The target is a DUF424 domain-containing protein from Archaea.

Target sequence: MITMKVTNINGEILLAAADSELVGREFRSGRLHINVKPEFYGEMKVSDETFLSTMNICTIANLVGRHVIDLAIKANFIDPENVINIGDVPHAQMARMPE

Starting minibinder sequence: MKSFSELKKELLEEAKEKAEELLENASEETKEKIKEAYTYLKNFIETYRDDPGGSSSSENKKLSGTISTIRYAIKRVFKRFQ

Structure prediction before any mutation:
Amino acid sequence: MITMKVTNINGEILLAAADSELVGREFRSGRLHINVKPEFYGEMKVSDETFLSTMNICTIANLVGRHVIDLAIKANFIDPENVINIGDVPHAQMARMPE
Amino acid sequence: MKSFSELKKELLEEAKEKAEELLENASEETKEKIKEAYTYLKNFIETYRDDPGGSSSSENKKLSGTISTIRYAIKRVFKRFQ
């Protein structure tokens, strides 16, 4: 399951999405750690298809978890080189760059 | 040379300053949108916490890409209020 929150700022679609089992947890590796905050990643559970449709319309995204990251890579929304692992938990941020 | 933690702090201050400038002249409806935008950006910037002492050069390379993404996100989001 995927948990996500969509924020619409005057037409700019901002996404935060996480593997649902990670929401509310904190992970640490070395000096880096991540807190998968429910107030940021939301509480709405969605299908893979709904997540991917949302990725297609958003311009800024914050993604955490193996499942969401693998889906986003497969669909070419993010570059695997930009994934940062906090222990076993992958995370990536996306922003569409101007030409 | 600035650390990842220092760069994040500067970006958060930039986002805060931009939000404060917009709030001074905003209608109540627009104020709510500005606050929502800042809240998203704050969480976007603070996703990674970096403990004191900085990070290795390998981590800095990946984190440099993260800084660039954050800079662009701040600019793009606040541009929607111009």

Every structure and binding effect described here is a computer prediction, not a measurement.

## Position 61

Is the binder's K61R variant a gain or a loss for binding, in your view? By prediction, neither. In helix 3, neither lysine nor arginine keeps up a contact with the target, so exchanging these positive side chains plausibly matters little. The starting design remains the parent sequence, the best so far, on which each variant is built and judged.

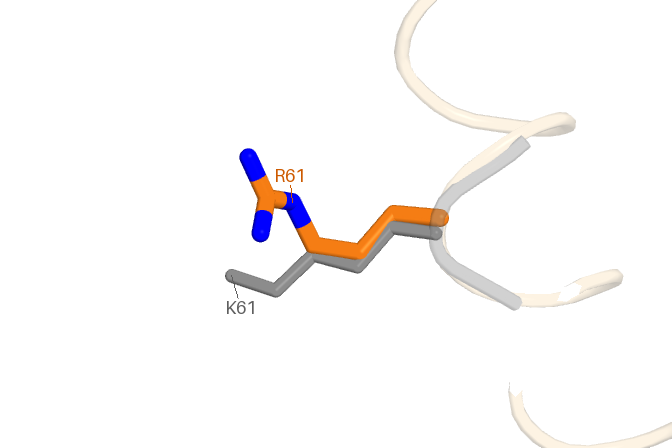
K61R, with no target residue near enough to draw; close-ups show old side chains in gray, new ones in orange and target residues in blue. Dashes in these pictures mark polar contacts in a single prediction; the description keeps to bonds found in a majority of the models.

## Position 40

Does the Y40F variant bind more tightly than the parent sequence? No, it is predicted to bind about as tightly. In helix 2, the binder's Y40 lies against the target's L14, L15, F40 and I60 and hydrogen-bonds to the L15 backbone. Phenylalanine, lacking the hydroxyl, loses touch with L15 but keeps the rest, suggesting that the ring matters more than the bond. Y40 stays.

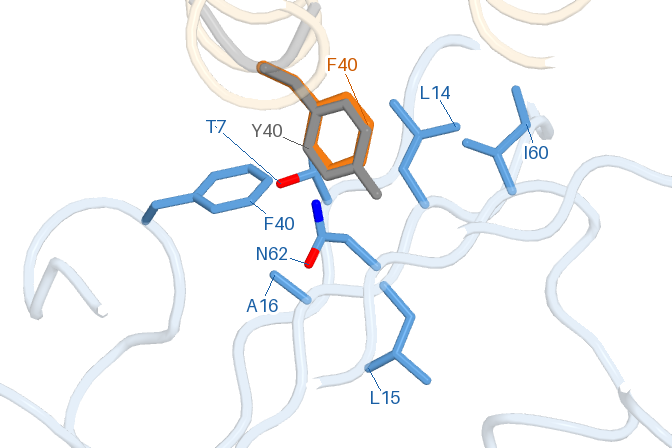
Y40F, with target residues including L14, L15, F40 and I60.

## Position 54

Does G54L hurt binding? No, predicted binding is essentially unchanged. This loop glycine only grazes the target's R31. Leucine rests against it, but the added contact brings no evident benefit, and glycine is kept.

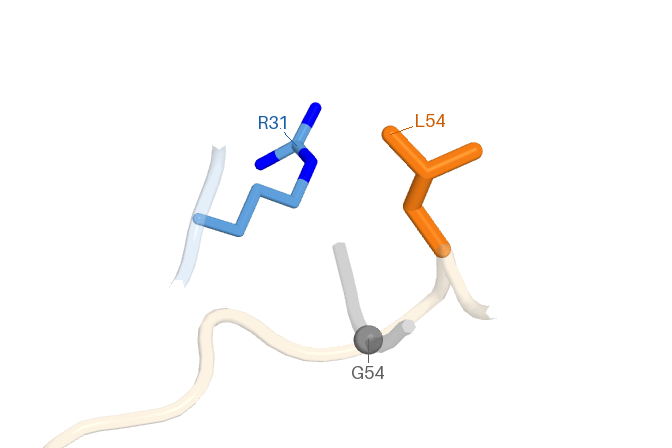
G54L beside the target's R31.

## Position 36

Would you call E36R a gain or a loss? The prediction is a gain. In helix 2, glutamate touches the target's T7 and I9, while arginine touches only I9. The binder's K33 shifts its hydrogen bond from the target's N8 backbone to N10, and its K75 meets the target's P98. The charge reversal may suit a target with acidic residues such as E12, but arginine forms no salt bridge, so the cause is uncertain. E36R enters the parent sequence.

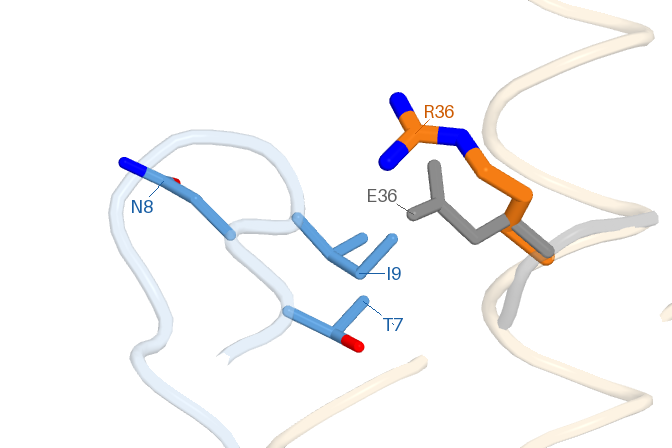
E36R, with the target's T7, N8 and I9.

## Position 81

Does the F81L variant hold the target more tightly than the parent sequence? No, less tightly, as modelled. Both side chains, in helix 3, meet the target's I9, but the smaller leucine may cover it less well. Farther off, the binder's K75 and R76 lose the target's P98 and I60, respectively. F81 stays.

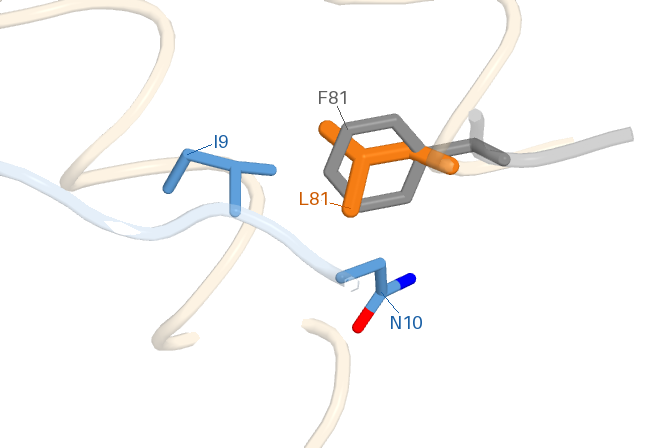
F81L, with the target's I9 and N10.

## Positions 43 and 66

Do N43G and T66L together hurt binding? Yes, predicted binding falls sharply. In helix 2, the binder's N43 hydrogen-bonds to the target's K37 and leans on its F40; glycine gives up the bond and hardly reaches the ring. In helix 3, threonine skims the target's I84 and Q93, and leucine skims only Q93. The binder's Y40 also loses the target's L15. Glycine may loosen the helix, but neither replacement can be blamed alone, and both are dropped.

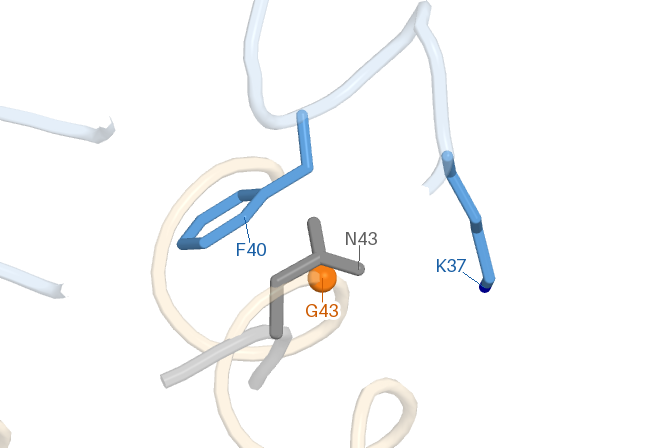
N43G, with the target's K37 and F40.

## Positions 48 and 55

What about Y48V with S55V: a gain or a loss? A computed gain. In the binder's loop, Y48 contacts the target's I84, I86 and H91, hydrogen-bonding to the last. Valine keeps H91, without the bond, and meets L32 instead of the isoleucines. At 55, valine lies against the target's R31, as serine does. Branched side chains may steady the loop, though the credit cannot be divided between them. Both join the parent sequence.

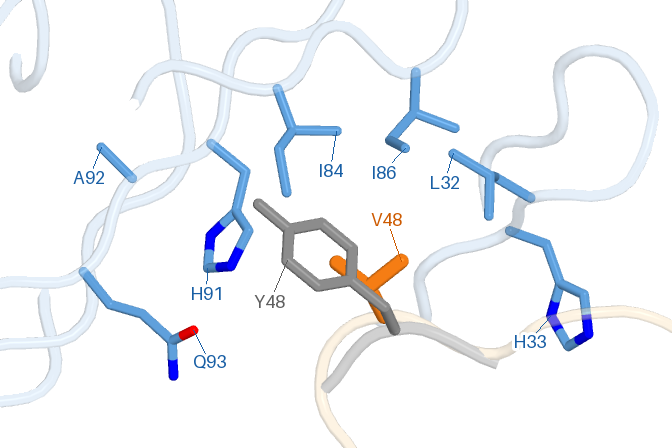
Y48V, with target residues including L32, I84, I86 and H91.

## Position 44

Is the F44M variant a tighter binder than the parent sequence? No, its expected affinity is about the same. In helix 2, the binder's F44 sits against the target's I60, N62 and Q93. Methionine loses N62 but retains the others, including a backbone hydrogen bond to Q93. A flexible hydrophobic chain apparently can stand in for the ring, but F44 is retained.

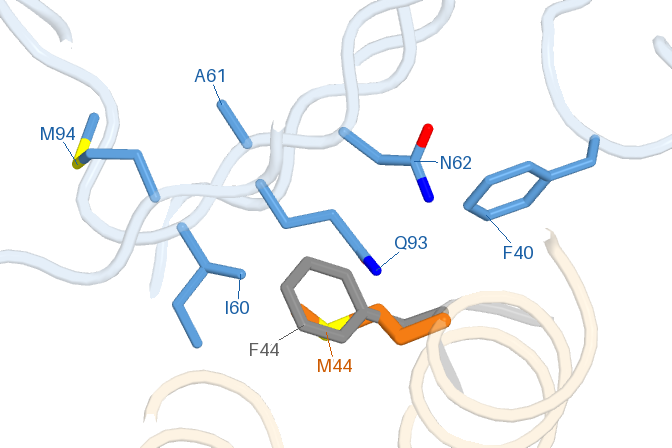
F44M, with target residues including I60, N62 and Q93.

## Positions 40 and 44

Does combining Y40F and F44M hurt binding? No, the prediction hardly moves. The binder's new F40 keeps the target's L14, L15 and F40, losing I60 and the hydrogen bond to L15. Methionine again holds I60 and Q93. Hydrophobic coverage largely survives, which may explain the tolerance. Neither replacement is adopted.

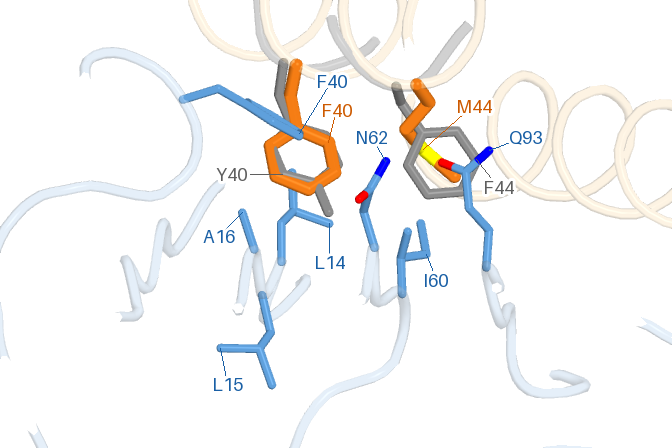
Y40F and F44M, with target residues including L14, F40, I60 and Q93.

## Position 54 again

Is G54D, in your view, a gain or a loss? In the model, a wash. In the current parent sequence, the G54 backbone hydrogen-bonds to the target's R31. You might expect aspartate to pair with that arginine, but it makes only glancing contact, and the backbone bond disappears. Glycine stays.

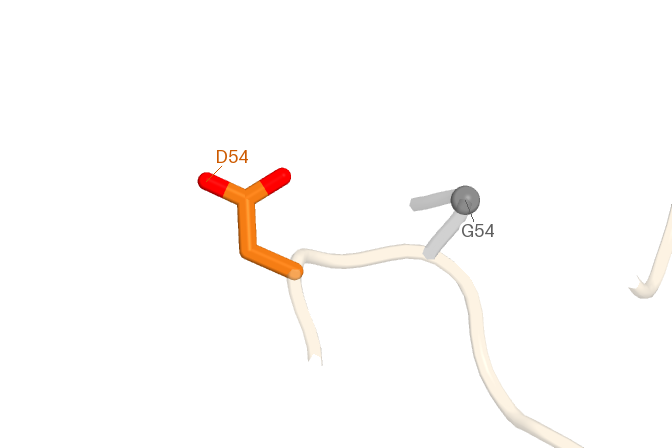
G54D, with the old binder laid onto the new pose and no target residue near enough to draw.

## Positions 43 and 66 again

Do N43G and T66L give tighter binding now that the parent sequence carries both valines? No, they are predicted to weaken it. Glycine again surrenders most of asparagine's contact with the target's F40. Leucine now settles against the target's I84 and Q93, which threonine only brushes, but the binder's F44 loses its backbone bond to Q93. Better local packing need not improve the whole interface, and the pair is discarded.

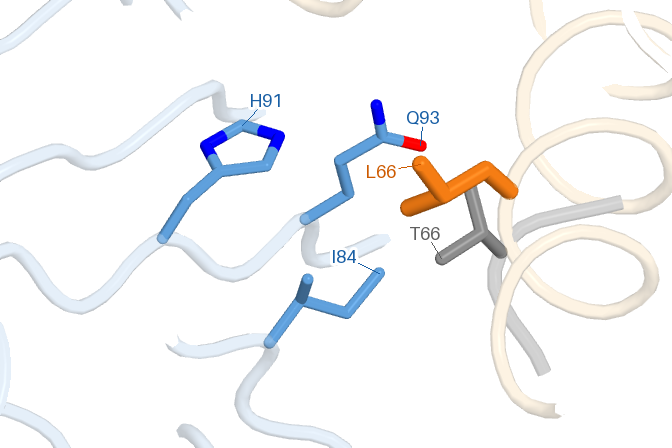
T66L, with the target's I84, H91 and Q93.

## Position 37

Does A37Y hurt binding? Yes, severely, by prediction. In helix 2, alanine nestles against the target's I9. Tyrosine hydrogen-bonds to the I9 backbone and also reaches N10, E12 and L14. However, the binder's K33 loses its bond to N10, R80 its packing against N10, and F81 its contact with I9. The large ring probably crowds out its neighbours, so alanine remains.

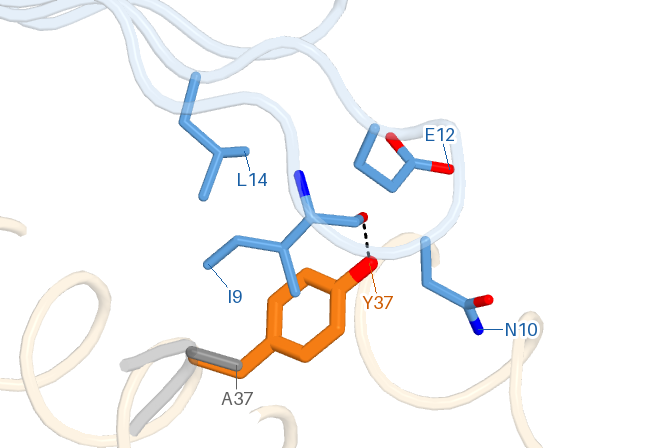
A37Y, with the target's I9, N10, E12 and L14.

## Serine at position 54

Would you expect a gain or a loss from G54S? The computed answer is neither. Serine preserves glycine's backbone hydrogen bond to the target's R31 and also bonds to it through the side chain. As with leucine and aspartate, nothing comes of the change, suggesting a permissive loop position. The parent sequence stands.

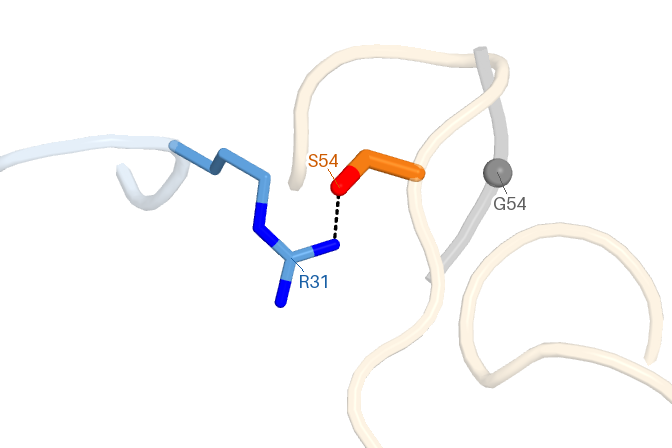
G54S beside the target's R31.

## Positions 36 and 69

Does the variant with R36L and T69F bind more tightly than the parent sequence? No, its predicted binding is much weaker. Leucine touches the target's I9, as arginine does. In helix 3, phenylalanine inherits threonine's contacts with the target's Q93, M94 and A95, while the binder's F44 loses its backbone bond to Q93. The ring may be too bulky against this strand, but its effect cannot be separated from that of R36L. Neither is kept.

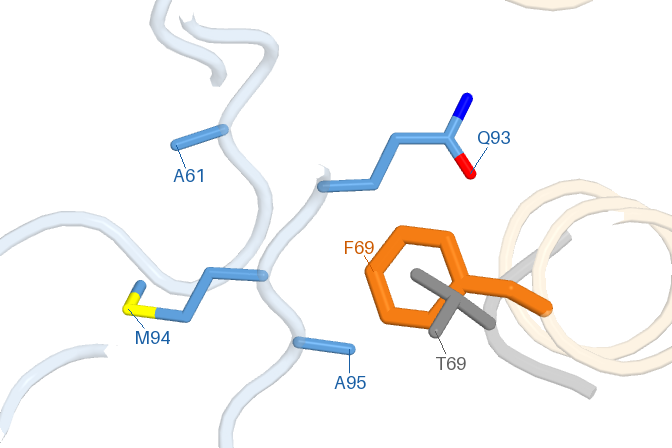
T69F, with the target's A61, Q93, M94 and A95.

## Position 76

Does R76I hurt binding? Yes, it is predicted to. From helix 3, arginine forms a salt bridge with the target's E12, hydrogen-bonds to the M97 backbone and lies along T59, I60, R96 and P98. Isoleucine still touches E12, I60 and P98 and adds A95, but cannot make those polar interactions. The site seems to need arginine's reach and charge, and R76 stays.

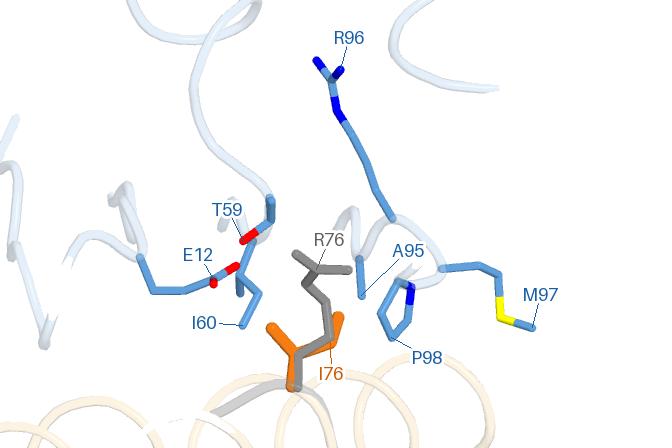
R76I, with target residues including E12, I60, M97 and P98.

## Position 37 again

Is A37P a gain or a loss? A large predicted loss. Proline touches the target's I9 just as alanine does, but the binder's K33 and R80 lose hydrogen bonds to N10, and F81 again leaves I9. Proline lacks the backbone NH that a helix relies on, so it may disturb through distortion what tyrosine disturbs through bulk. Alanine is kept.

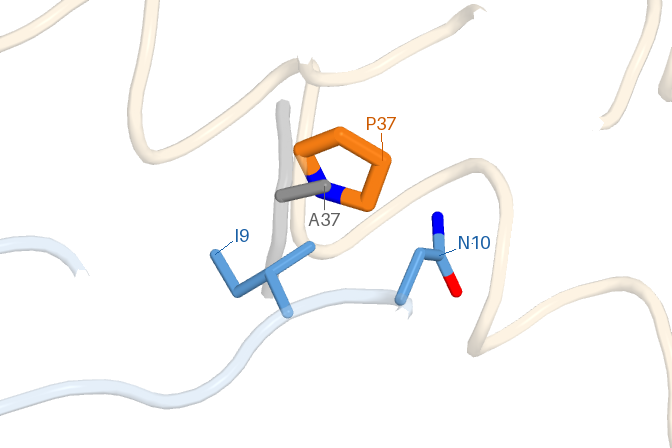
A37P, with the target's I9 and N10.

## Positions 36 and 40

Do R36N and Y40F tighten binding over the parent sequence? No, modelled binding is about equal. Asparagine has only a light touch on the target's I9, where arginine rests against it, and phenylalanine again loses the target's L15. Since Y40F alone is neutral on an earlier parent sequence, a positive charge at 36 looks dispensable; the benefit of E36R may come from removing glutamate. Neither replacement is carried forward.

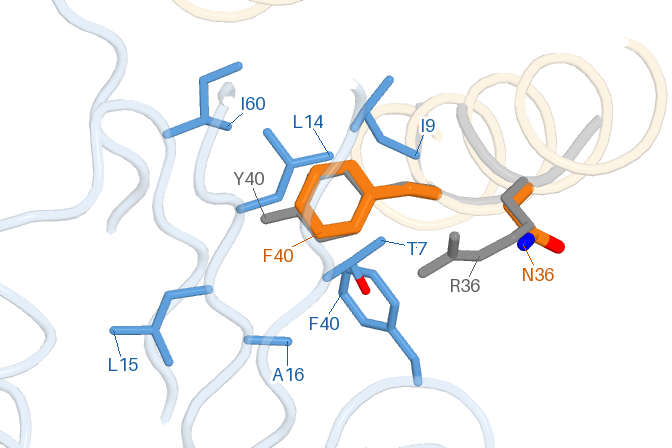
R36N and Y40F, with target residues including I9, L14, L15 and F40.

## What the target wants

The best design carries E36R, Y48V and S55V. It is predicted to bind far better than the starting design, with a confidently modelled interface.

Its sequence is: MKSFSELKKELLEEAKEKAEELLENASEETKEKIKRAYTYLKNFIETVRDDPGGVSSSENKKLSGTISTIRYAIKRVFKRFQ

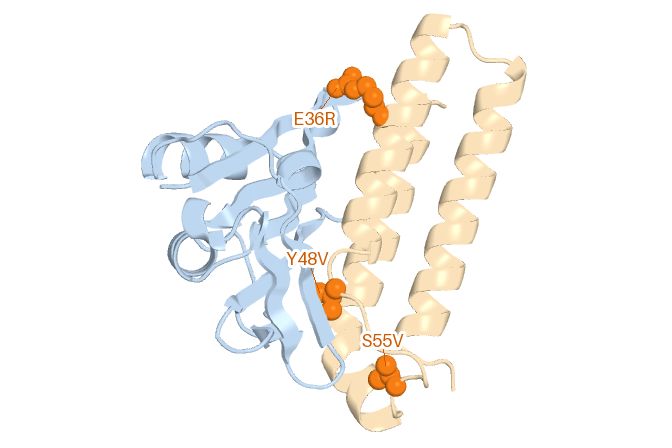
The final complex, target pale blue and binder pale orange, with side chains that differ from the start as orange spheres.

Around the target's I9 and N10, the predictions favor a small, helix-friendly alanine at binder position 37, phenylalanine over leucine at 81, and arginine over glutamate at 36. Against the target's L14, F40 and I60, they favor hydrophobic coverage: tyrosine or phenylalanine at 40, and phenylalanine or methionine at 44. Position 76 suits a long, positive side chain that reaches the target's E12, which the binder's R80 also pairs with.

In the loop, the predictions favor valines at 48 and 55, tested only together, near the target's L32, H91 and R31. The binder's D50, D51 and E59 form salt bridges with the target's R28 or R31, though their importance is untested. Positions 54 and 61 tolerate the replacements tried.

The predictions argue against bulk or proline at 37, isoleucine at 76, and the pairs N43G with T66L and R36L with T69F. Throughout, they give reason to judge a replacement by what its neighbours lose as well as by what it newly touches.